# Editing a minibinder against an Aeromonas S26 family signal peptidase

Target sequence: MTKQHYLLAGTLCAAAIMSTLPSYLVMPISSSVRPSLLIKLSGVTPKKGDYVTFELHNDKLKGGHAFLTKRVGCVAGDTLENRAGAFFCNGDFMVIALDKDGYGRALSQFIFNGIIPANKAFMVGDNPNSYDSRYWGLTPLDNAVYSFPIF

Starting binder: NEEDKREIDPRYLQLARVILKERAKGEDSEKFKDLMEAFASLSPEQKRELQRAIERLEREEAQ

The two are predicted to dock like this:
């Protein structure tokens, strides 16, 4: 194989890699999380504090579902408490639920006090006004994909 | 001091906003009292962060 063949093969490999790269990238549409660009990494088990990307099915969403990126706030085996609208994970304050959104519309908060069951997590945005588990409740981790923040 | 200059955690800013809103309804408000009880058990460092958030918002309101 000549040097030209190695250079051509290397260029084609780089182009093939670049053509598949967008399928692993996430740009959150809302400003609910701080990162602007993340990369999905299958095979990494998410932990508290990690970002994950998942599909939420909710009859209140336009179209019945949305793909969302959130931070994992509290996980299976942890004690989750809602005390006067404030959510605590193992006694540590996480977030407080609002009773109205930014447009003045009523928000119903998730009521839960106990140990988070297997395969469930409490998801939070970085933005205080994030629509997240404060309102929709516990999120299954089956389809949640660890998402590493790039910037 | 350095703590006074650093950015306040947005979670505690939101908590402070809710607390101040409920206090404005009256300090005998049942929800205000419930919030104060819920946060009485915070660690000293968490209480300090909440206090910083409240003081920031009160300064902004006074301007």
């Amino acid at each position: 194989m000549t040097k030209q063949h190695y250079l051509l093969a290397g260029t084609l490999c780089a182009a093939a890699i670049m053509s598949t790269l967008p399928s692993y990238l996430v740009m959150p549409i809302s400003s609910s999380v701080r990162p602007s660009l993340l990369i999905k990494l299958s095979g990494v088990t998410p932990k508290k504090g990690d970002y994950v990307t998942f599909e939420l099915h909710n009859d209140k969403l336009k179209g019945g579902h949305a793909f969302l990126t959130k931070r994992v706030g509290c996980v299976a085996g942890d004690t989750l408490e809602n005390r006067a609208g404030a959510f605590f994970c193992n006694g540590d304050f996480m977030v407080i639920a609002l009773d109205k959104d930014g447009y003045g519309r009523a928000l119903s908060q998730f009521i839960f006090n106990g140990i988070i069951p297997a395969n469930k997590a409490f998801m939070v945005g970085d933005n205080p006004n994030s629509y997240d588990s404060r309102y929709w409740g516990l999120t299954p981790l089956d389809n949640a994909v660890y998402s590493f923040p790039i910037f | 001091n350095e703590e006074d200059k650093r950015e306040i955690d947005p979670r505690y800013l939101q908590l402070a906003r809710v607390i101040l809103k409920e206090r404005a309804k009256g300090e005998d408000s049942e929800k205000f009292k419930d919030l104060m009880e819920a946060f009485a058990s915070l660690s000293p460092e968490q209480k300090r962060e909440l206090q910083r958030a409240i003081e920031r918002l009160e300064r902004e309101e006074a301007q």

All structures and binding outcomes here are predicted by computation, and none is measured in a laboratory.

## Step 1

Problem: How does the starting binder, our first baseline, respond to D34→V + A38→N in helix 2?

Solution: The pair is strongly disfavored by the calculation. In the baseline, binder D34 grazes target A84 and binder A38 rests against target R83. The variant cannot be placed reliably, so its contacts are unknown. Valine and asparagine both suit helices less well than alanine, which may contribute.

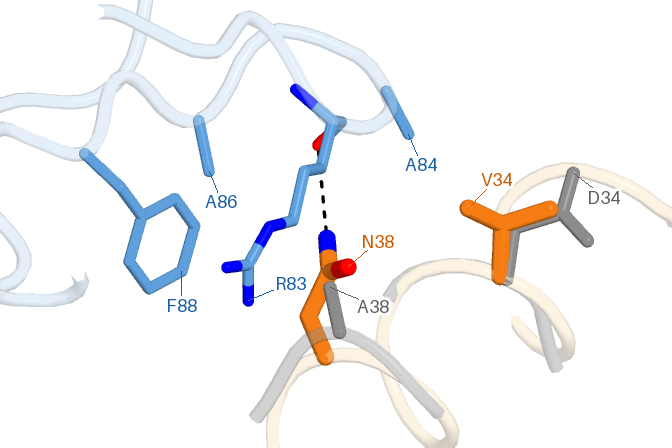
D34→V + A38→N near target R83, A84, A86 and F88, with old side chains gray, new ones orange and target residues blue. The close-ups each come from a single predicted structure, whose polar contacts are dashed; the text follows the consensus of the predictions, so the two can differ.

## Step 2

Problem: What follows from R11→L + L15→N in helix 1?

Solution: The calculation strongly disfavors them. Binder R11 hydrogen-bonds to the target's M94 backbone and lies against its V95, while binder L15 covers target F93 and I96. No dependable pose emerges, plausibly because asparagine brings a polar amide to a hydrophobic patch, though the leucine may also matter.

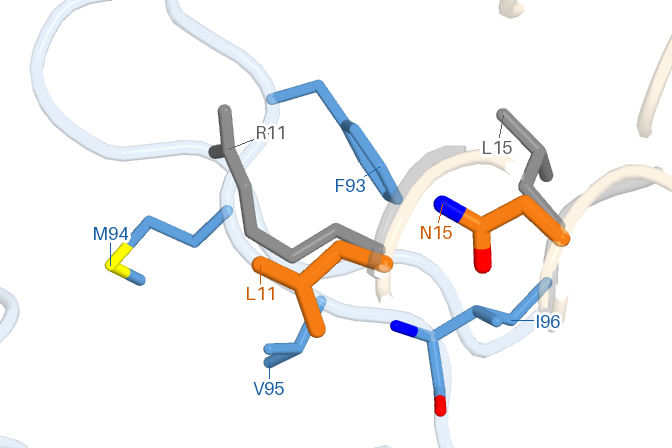
R11→L + L15→N laid onto the baseline pose, beside target F93, M94, V95 and I96.

## Step 3

Problem: How do two tyrosines fare, A38→Y + Q46→Y, in helices 2 and 3?

Solution: They are disfavored by the calculation. Binder Y38 keeps the contact with target R83, adds F88 and hydrogen-bonds to E81. Binder Y46 hydrogen-bonds to target D92, which glutamine only brushed. Nearby, binder L35 shifts from target A84 to A86 and F88, and binder F39 loses target A86. New hydrogen bonds do not guarantee a gain, and the contacts leave this decline unexplained.

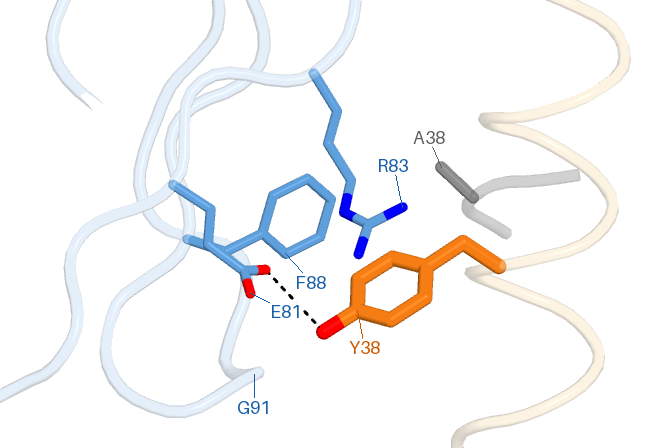
A38→Y near target E81, R83 and F88, with the old binder laid onto the new pose.

## Step 4

Problem: What happens with Y12→F + Q14→R in helix 1 + A38→P in helix 2?

Solution: This set is heavily disfavored, and its placement is uncertain. In the baseline, binder Y12 touches target F93, and binder Q14 fits against target I96, L98 and P128. Arginine may crowd that site, while proline, lacking a backbone NH, could disrupt helix 2 beside target R83.

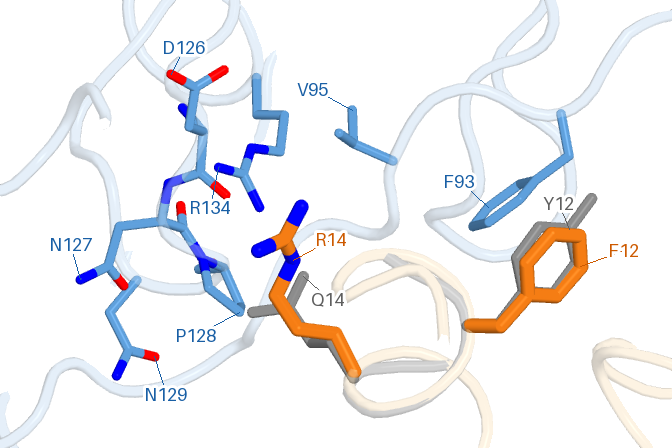
Y12→F + Q14→R laid onto the baseline pose, near target F93, P128, N129 and R134.

## Step 5

Problem: What comes of adding aromatics to helices 1 and 2 with P10→W + R11→Y + S41→Y?

Solution: The calculation disfavors the trio, and the binder adopts another pose. Binder position 10 moves from target P128 to G102. Binder Y11 leaves target M94 and V95 for L98, P128 and N129, hydrogen-bonding to the I96 backbone. Binder position 41, once skimming target R83, now meets F88 and F93. The larger rings may not fit the original arrangement.

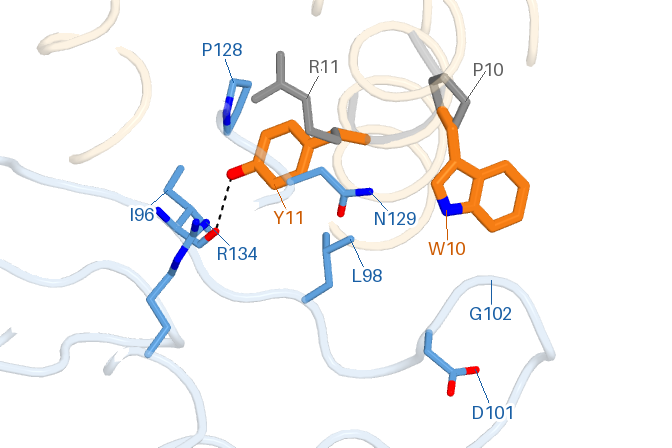
P10→W + R11→Y near target I96, L98, G102 and P128, with the old binder laid onto the new pose.

## Step 6

Problem: How are the conservative edits L15→I + E37→D received?

Solution: Both together are sharply disfavored, leaving no trustworthy pose. Isoleucine branches closer to the helix 1 backbone and may not reproduce binder L15's fit against target F93 and I96. Binder E37 is only in slight contact with target R83, but aspartate could weaken helix 2.

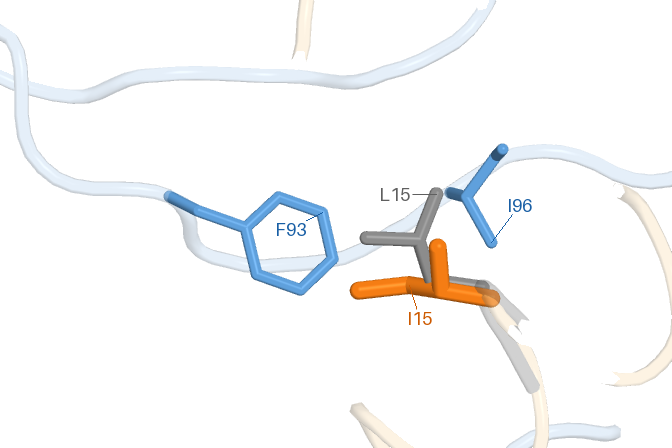
L15→I beside target F93 and I96.

## Step 7

Problem: What is the effect of R11→M + L15→M + Q46→H?

Solution: The calculation is about neutral, so the baseline stays. Binder M15 retains target F93 and I96, suggesting that a flexible hydrophobic chain can replace leucine. Binder M11 gives up the backbone hydrogen bond but lies against target F93, V95 and P128. Binder H46 meets target D92, while binder F39 loses target A86 and F88. Gains and losses may cancel.

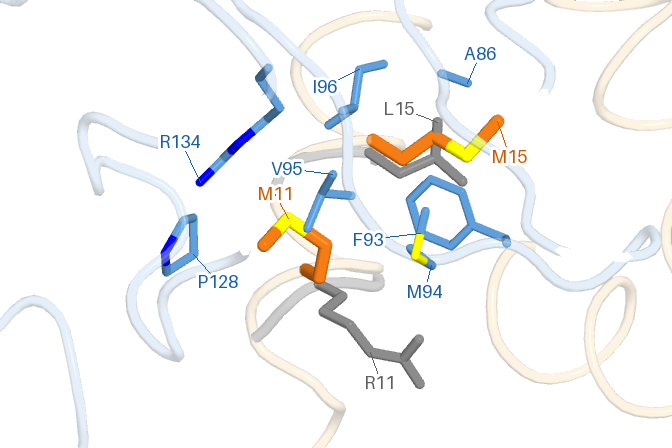
R11→M + L15→M near target F93, V95, I96 and P128.

## Step 8

Problem: How does V18→M in helix 1 + E37→K in helix 2 compare with the baseline?

Solution: It is strongly disfavored, with no reliable complex predicted. Binder V18 sits against target I96, where a longer chain may not fit. Binder K37 would also bring positive charge near target R83. Either edit could be responsible.

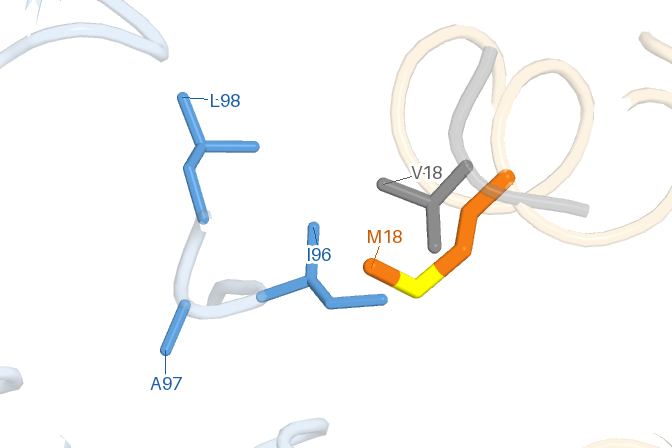
V18→M beside target I96, A97 and L98.

## Step 9

Problem: What do L35→M + Q46→A do in helices 2 and 3?

Solution: The calculation shows little preference, and neither is kept. Binder M35 only grazes target A84, which leucine leans on. Binder A46 loses glutamine's faint contacts with target D92 and F93. Those light contacts appear dispensable.

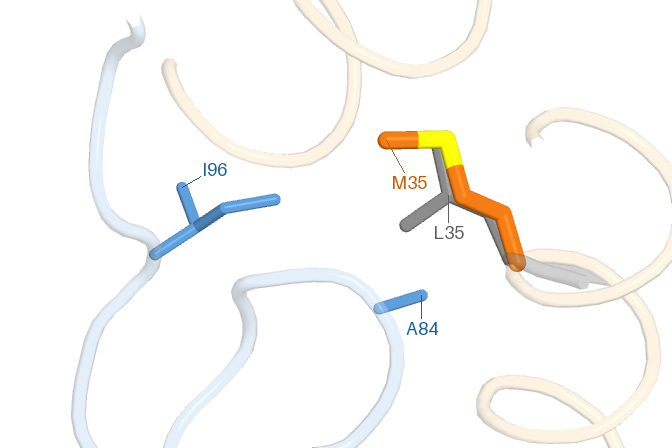
L35→M near target A84 and I96.

## Step 10

Problem: What results from the hydrophobic substitutions Q14→L + V18→M + A38→I?

Solution: The calculation strongly disfavors them and settles on no clear pose. Binder Q14 and V18 both adjoin target I96, so changing them together may spoil a close fit. Binder I38 also adds bulk beside target R83. V18→M recurs from step 8, but again has company.

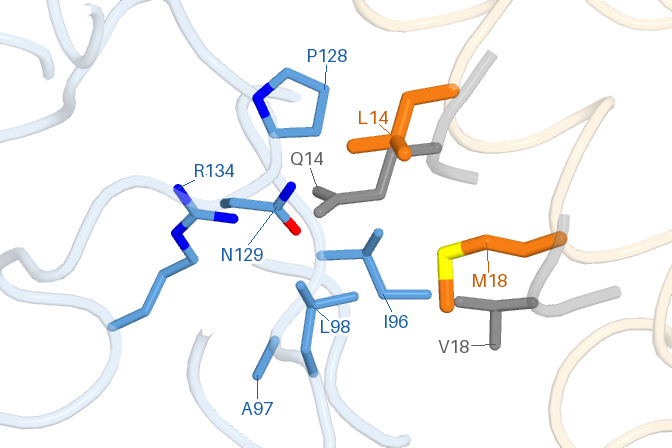
Q14→L + V18→M near target I96, L98, P128 and N129.

## Step 11

Problem: How does the binder take Q14→V in helix 1 + F39→Y in helix 2?

Solution: This pair is greatly disfavored, and its contacts cannot be read with confidence. Valine lacks binder Q14's reach and polar tip, which may matter beside target I96, L98 and P128. Tyrosine adds a hydroxyl where binder F39 meets the nonpolar target residues A86, F88 and F93.

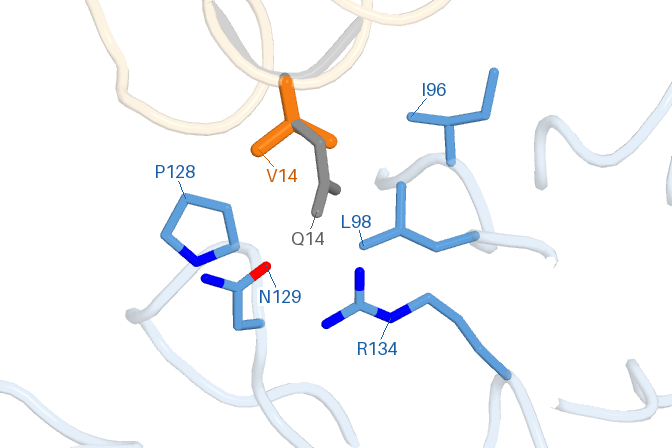
Q14→V laid onto the baseline pose, near target I96, L98, P128 and N129.

## Step 12

Problem: What happens with L15→R + E37→S + L42→R, the last in a loop?

Solution: The calculation strongly disfavors the set and yields no credible pose. Binder L15 covers target F93 and I96, and binder L42 skims target F88 and F93. Burying charges against these hydrophobic residues is probably costly. Serine also removes a negative charge near target R83.

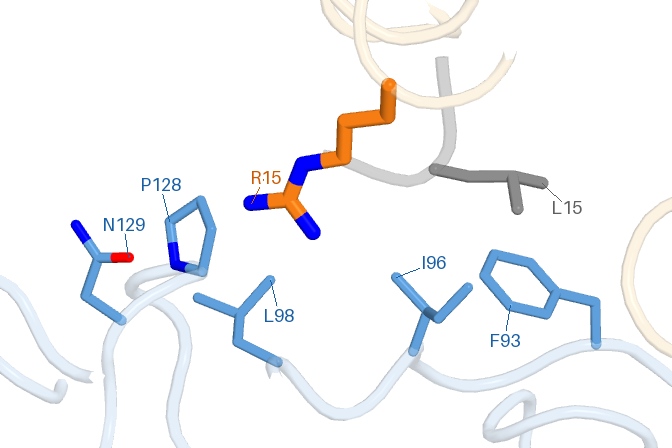
L15→R laid onto the baseline pose, near target F93, I96 and L98.

## Step 13

Problem: How does helix 2 respond to D34→F + L35→A + A38→P?

Solution: The combination is heavily disfavored, with the binder's position unresolved. The edits reshape the face that meets target R83 and A84. As in step 4, proline may distort the helix, and trimming binder L35 could remove support within the binder itself.

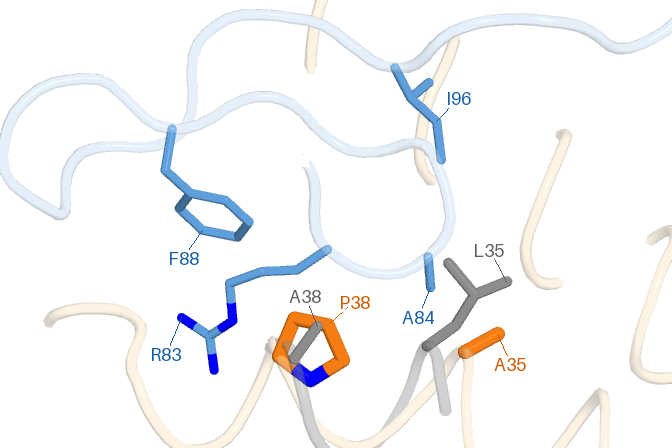
L35→A + A38→P laid onto the baseline pose, near target R83, A84 and F88.

## Step 14

Problem: What follows from Q46→E + L50→V + E61→A, all in helix 3?

Solution: These edits are favored by the calculation, and all enter the baseline. Binder E46 just brushes target F93, while positions 50 and 61 have no lasting target contact before or after. Elsewhere, binder K21 gains a salt bridge to target D99 and binder L42 settles against target F93, while binder F39 loses target A86 and F88. The benefit may be indirect, through a shift in the helices, and no single edit can claim it.

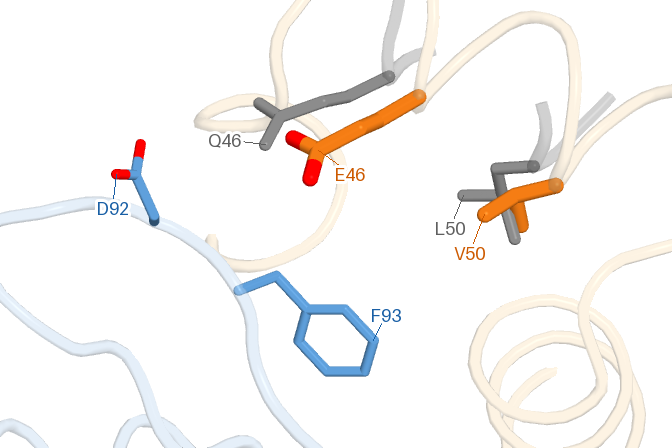
Q46→E + L50→V, shown with target D92 and F93.

## Step 15

Problem: On this baseline, how do R11→V + L35→V fare?

Solution: They are strongly disfavored, and no convincing pose remains. In the baseline, binder R11 now hydrogen-bonds to the target's F93 backbone, and binder L35 contacts target A84. Methionine is tolerated at each position, so valine's short, branched shape is a likelier difficulty than the lost hydrogen bond alone.

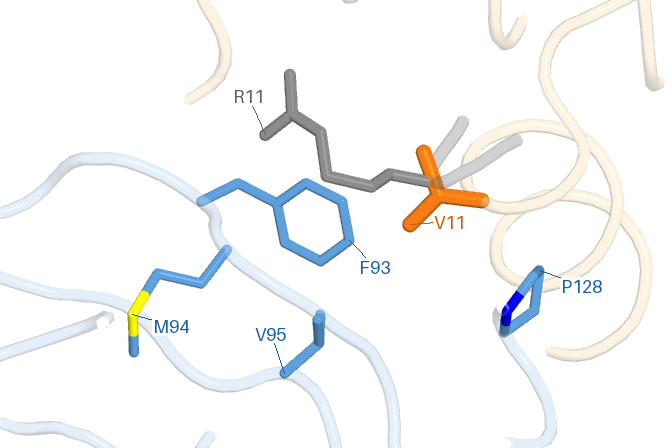
R11→V near target F93, M94, V95 and P128.

## Step 16

Problem: What comes of R6→L in a loop + A38→V in helix 2?

Solution: The calculation finds them roughly equivalent to the baseline, which stands. Binder position 6 makes no steady contact either way. Binder A38 touches target F88 in this baseline, and valine extends that to R83 and A86. The site evidently has room, although filling it this way brings no clear gain.

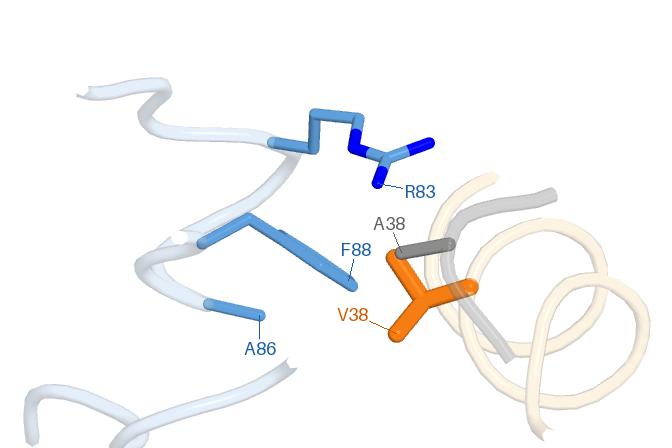
A38→V beside target R83, A86 and F88.

## Step 17

Problem: What is the effect of V18→K + A40→S + E46→Q, one in each helix?

Solution: The calculation strongly disfavors them, leaving the pose in doubt. Lysine puts a long, charged chain where binder V18 meets target I96, a plausible mismatch. Binder A40 has no steady target contact, and E46→Q reverses one edit from step 14. Their separate effects are unknown.

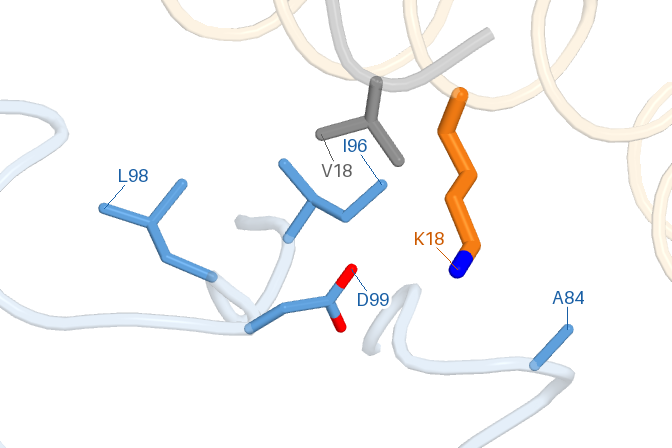
V18→K near target I96, L98 and D99.

## Step 18

Problem: How do R11→H in helix 1 + A38→M in helix 2 compare with the baseline?

Solution: The pair is favored by the calculation and carried forward. Binder H11 trades arginine's hydrogen bond to the target's F93 backbone for bonds to the G125 and D126 backbones, while nestling against F93, V95 and P128. Its compact ring seems to suit a site that offers both nonpolar surface and backbone partners. Binder M38 spreads beyond target F88 to R83 and A86, though valine does likewise without a gain, so credit cannot be assigned.

Elsewhere, binder E7 forms a salt bridge with target R34, and binder K31 replaces K21 as the partner of target D99. Binder L35 loses target A84, binder L42 loses target F93, and binder E46 approaches the like-charged target D92.

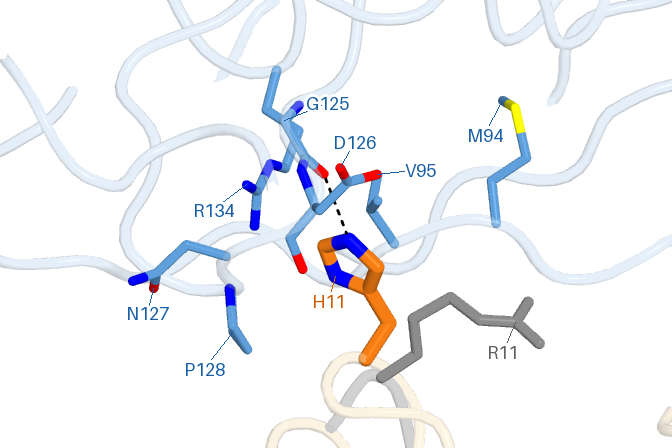
R11→H near target V95, G125, D126 and P128.

## What this target wants from a binder

The best design carries R11→H + A38→M + Q46→E + L50→V + E61→A. The calculation strongly favors it over the start and predicts its interface with confidence.

Final binder: NEEDKREIDPHYLQLARVILKERAKGEDSEKFKDLMEMFASLSPEEKREVQRAIERLEREAAQ

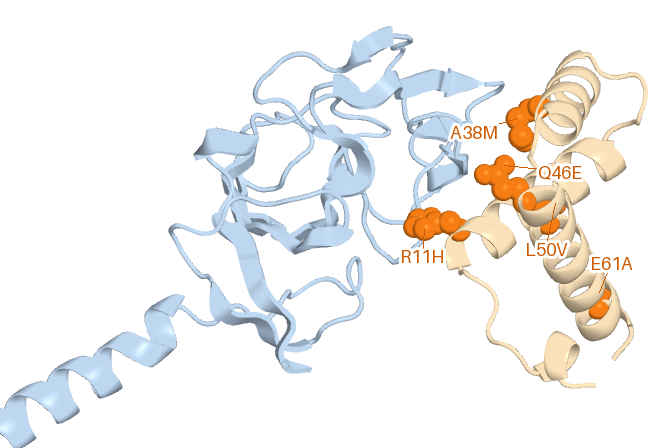
The final complex, with the target pale blue, the binder pale orange and side chains that differ from the start as orange spheres.

The predictions favor a close fit of helix 1 against the target's F93 to I96 strand and P128 loop. On the binder, they favor leucine or methionine at 15, compact valine at 18, and glutamine at 14, which in the final model hydrogen-bonds to target N129. Histidine at 11 combines packing with backbone hydrogen bonds, flanked by binder P10 on target P128 and binder Y12 on target F93.

On helix 2, the favored design has flexible, nonpolar methionine at 38 across target R83, A86 and F88. Binder S41 hydrogen-bonds to target R83, and binder L42 rests on target F88. Binder E7 and K31 complement the charges of target R34 and D99, while binder E46 hydrogen-bonds to the target's F93 backbone despite the nearby acidic D92.

The predictions argue against polar, charged or beta-branched residues at binder position 15, longer chains at 18, replacing Q14, proline within helix 2 and adding several large aromatics at once. Every step combines edits, so these preferences remain inferences about individual positions.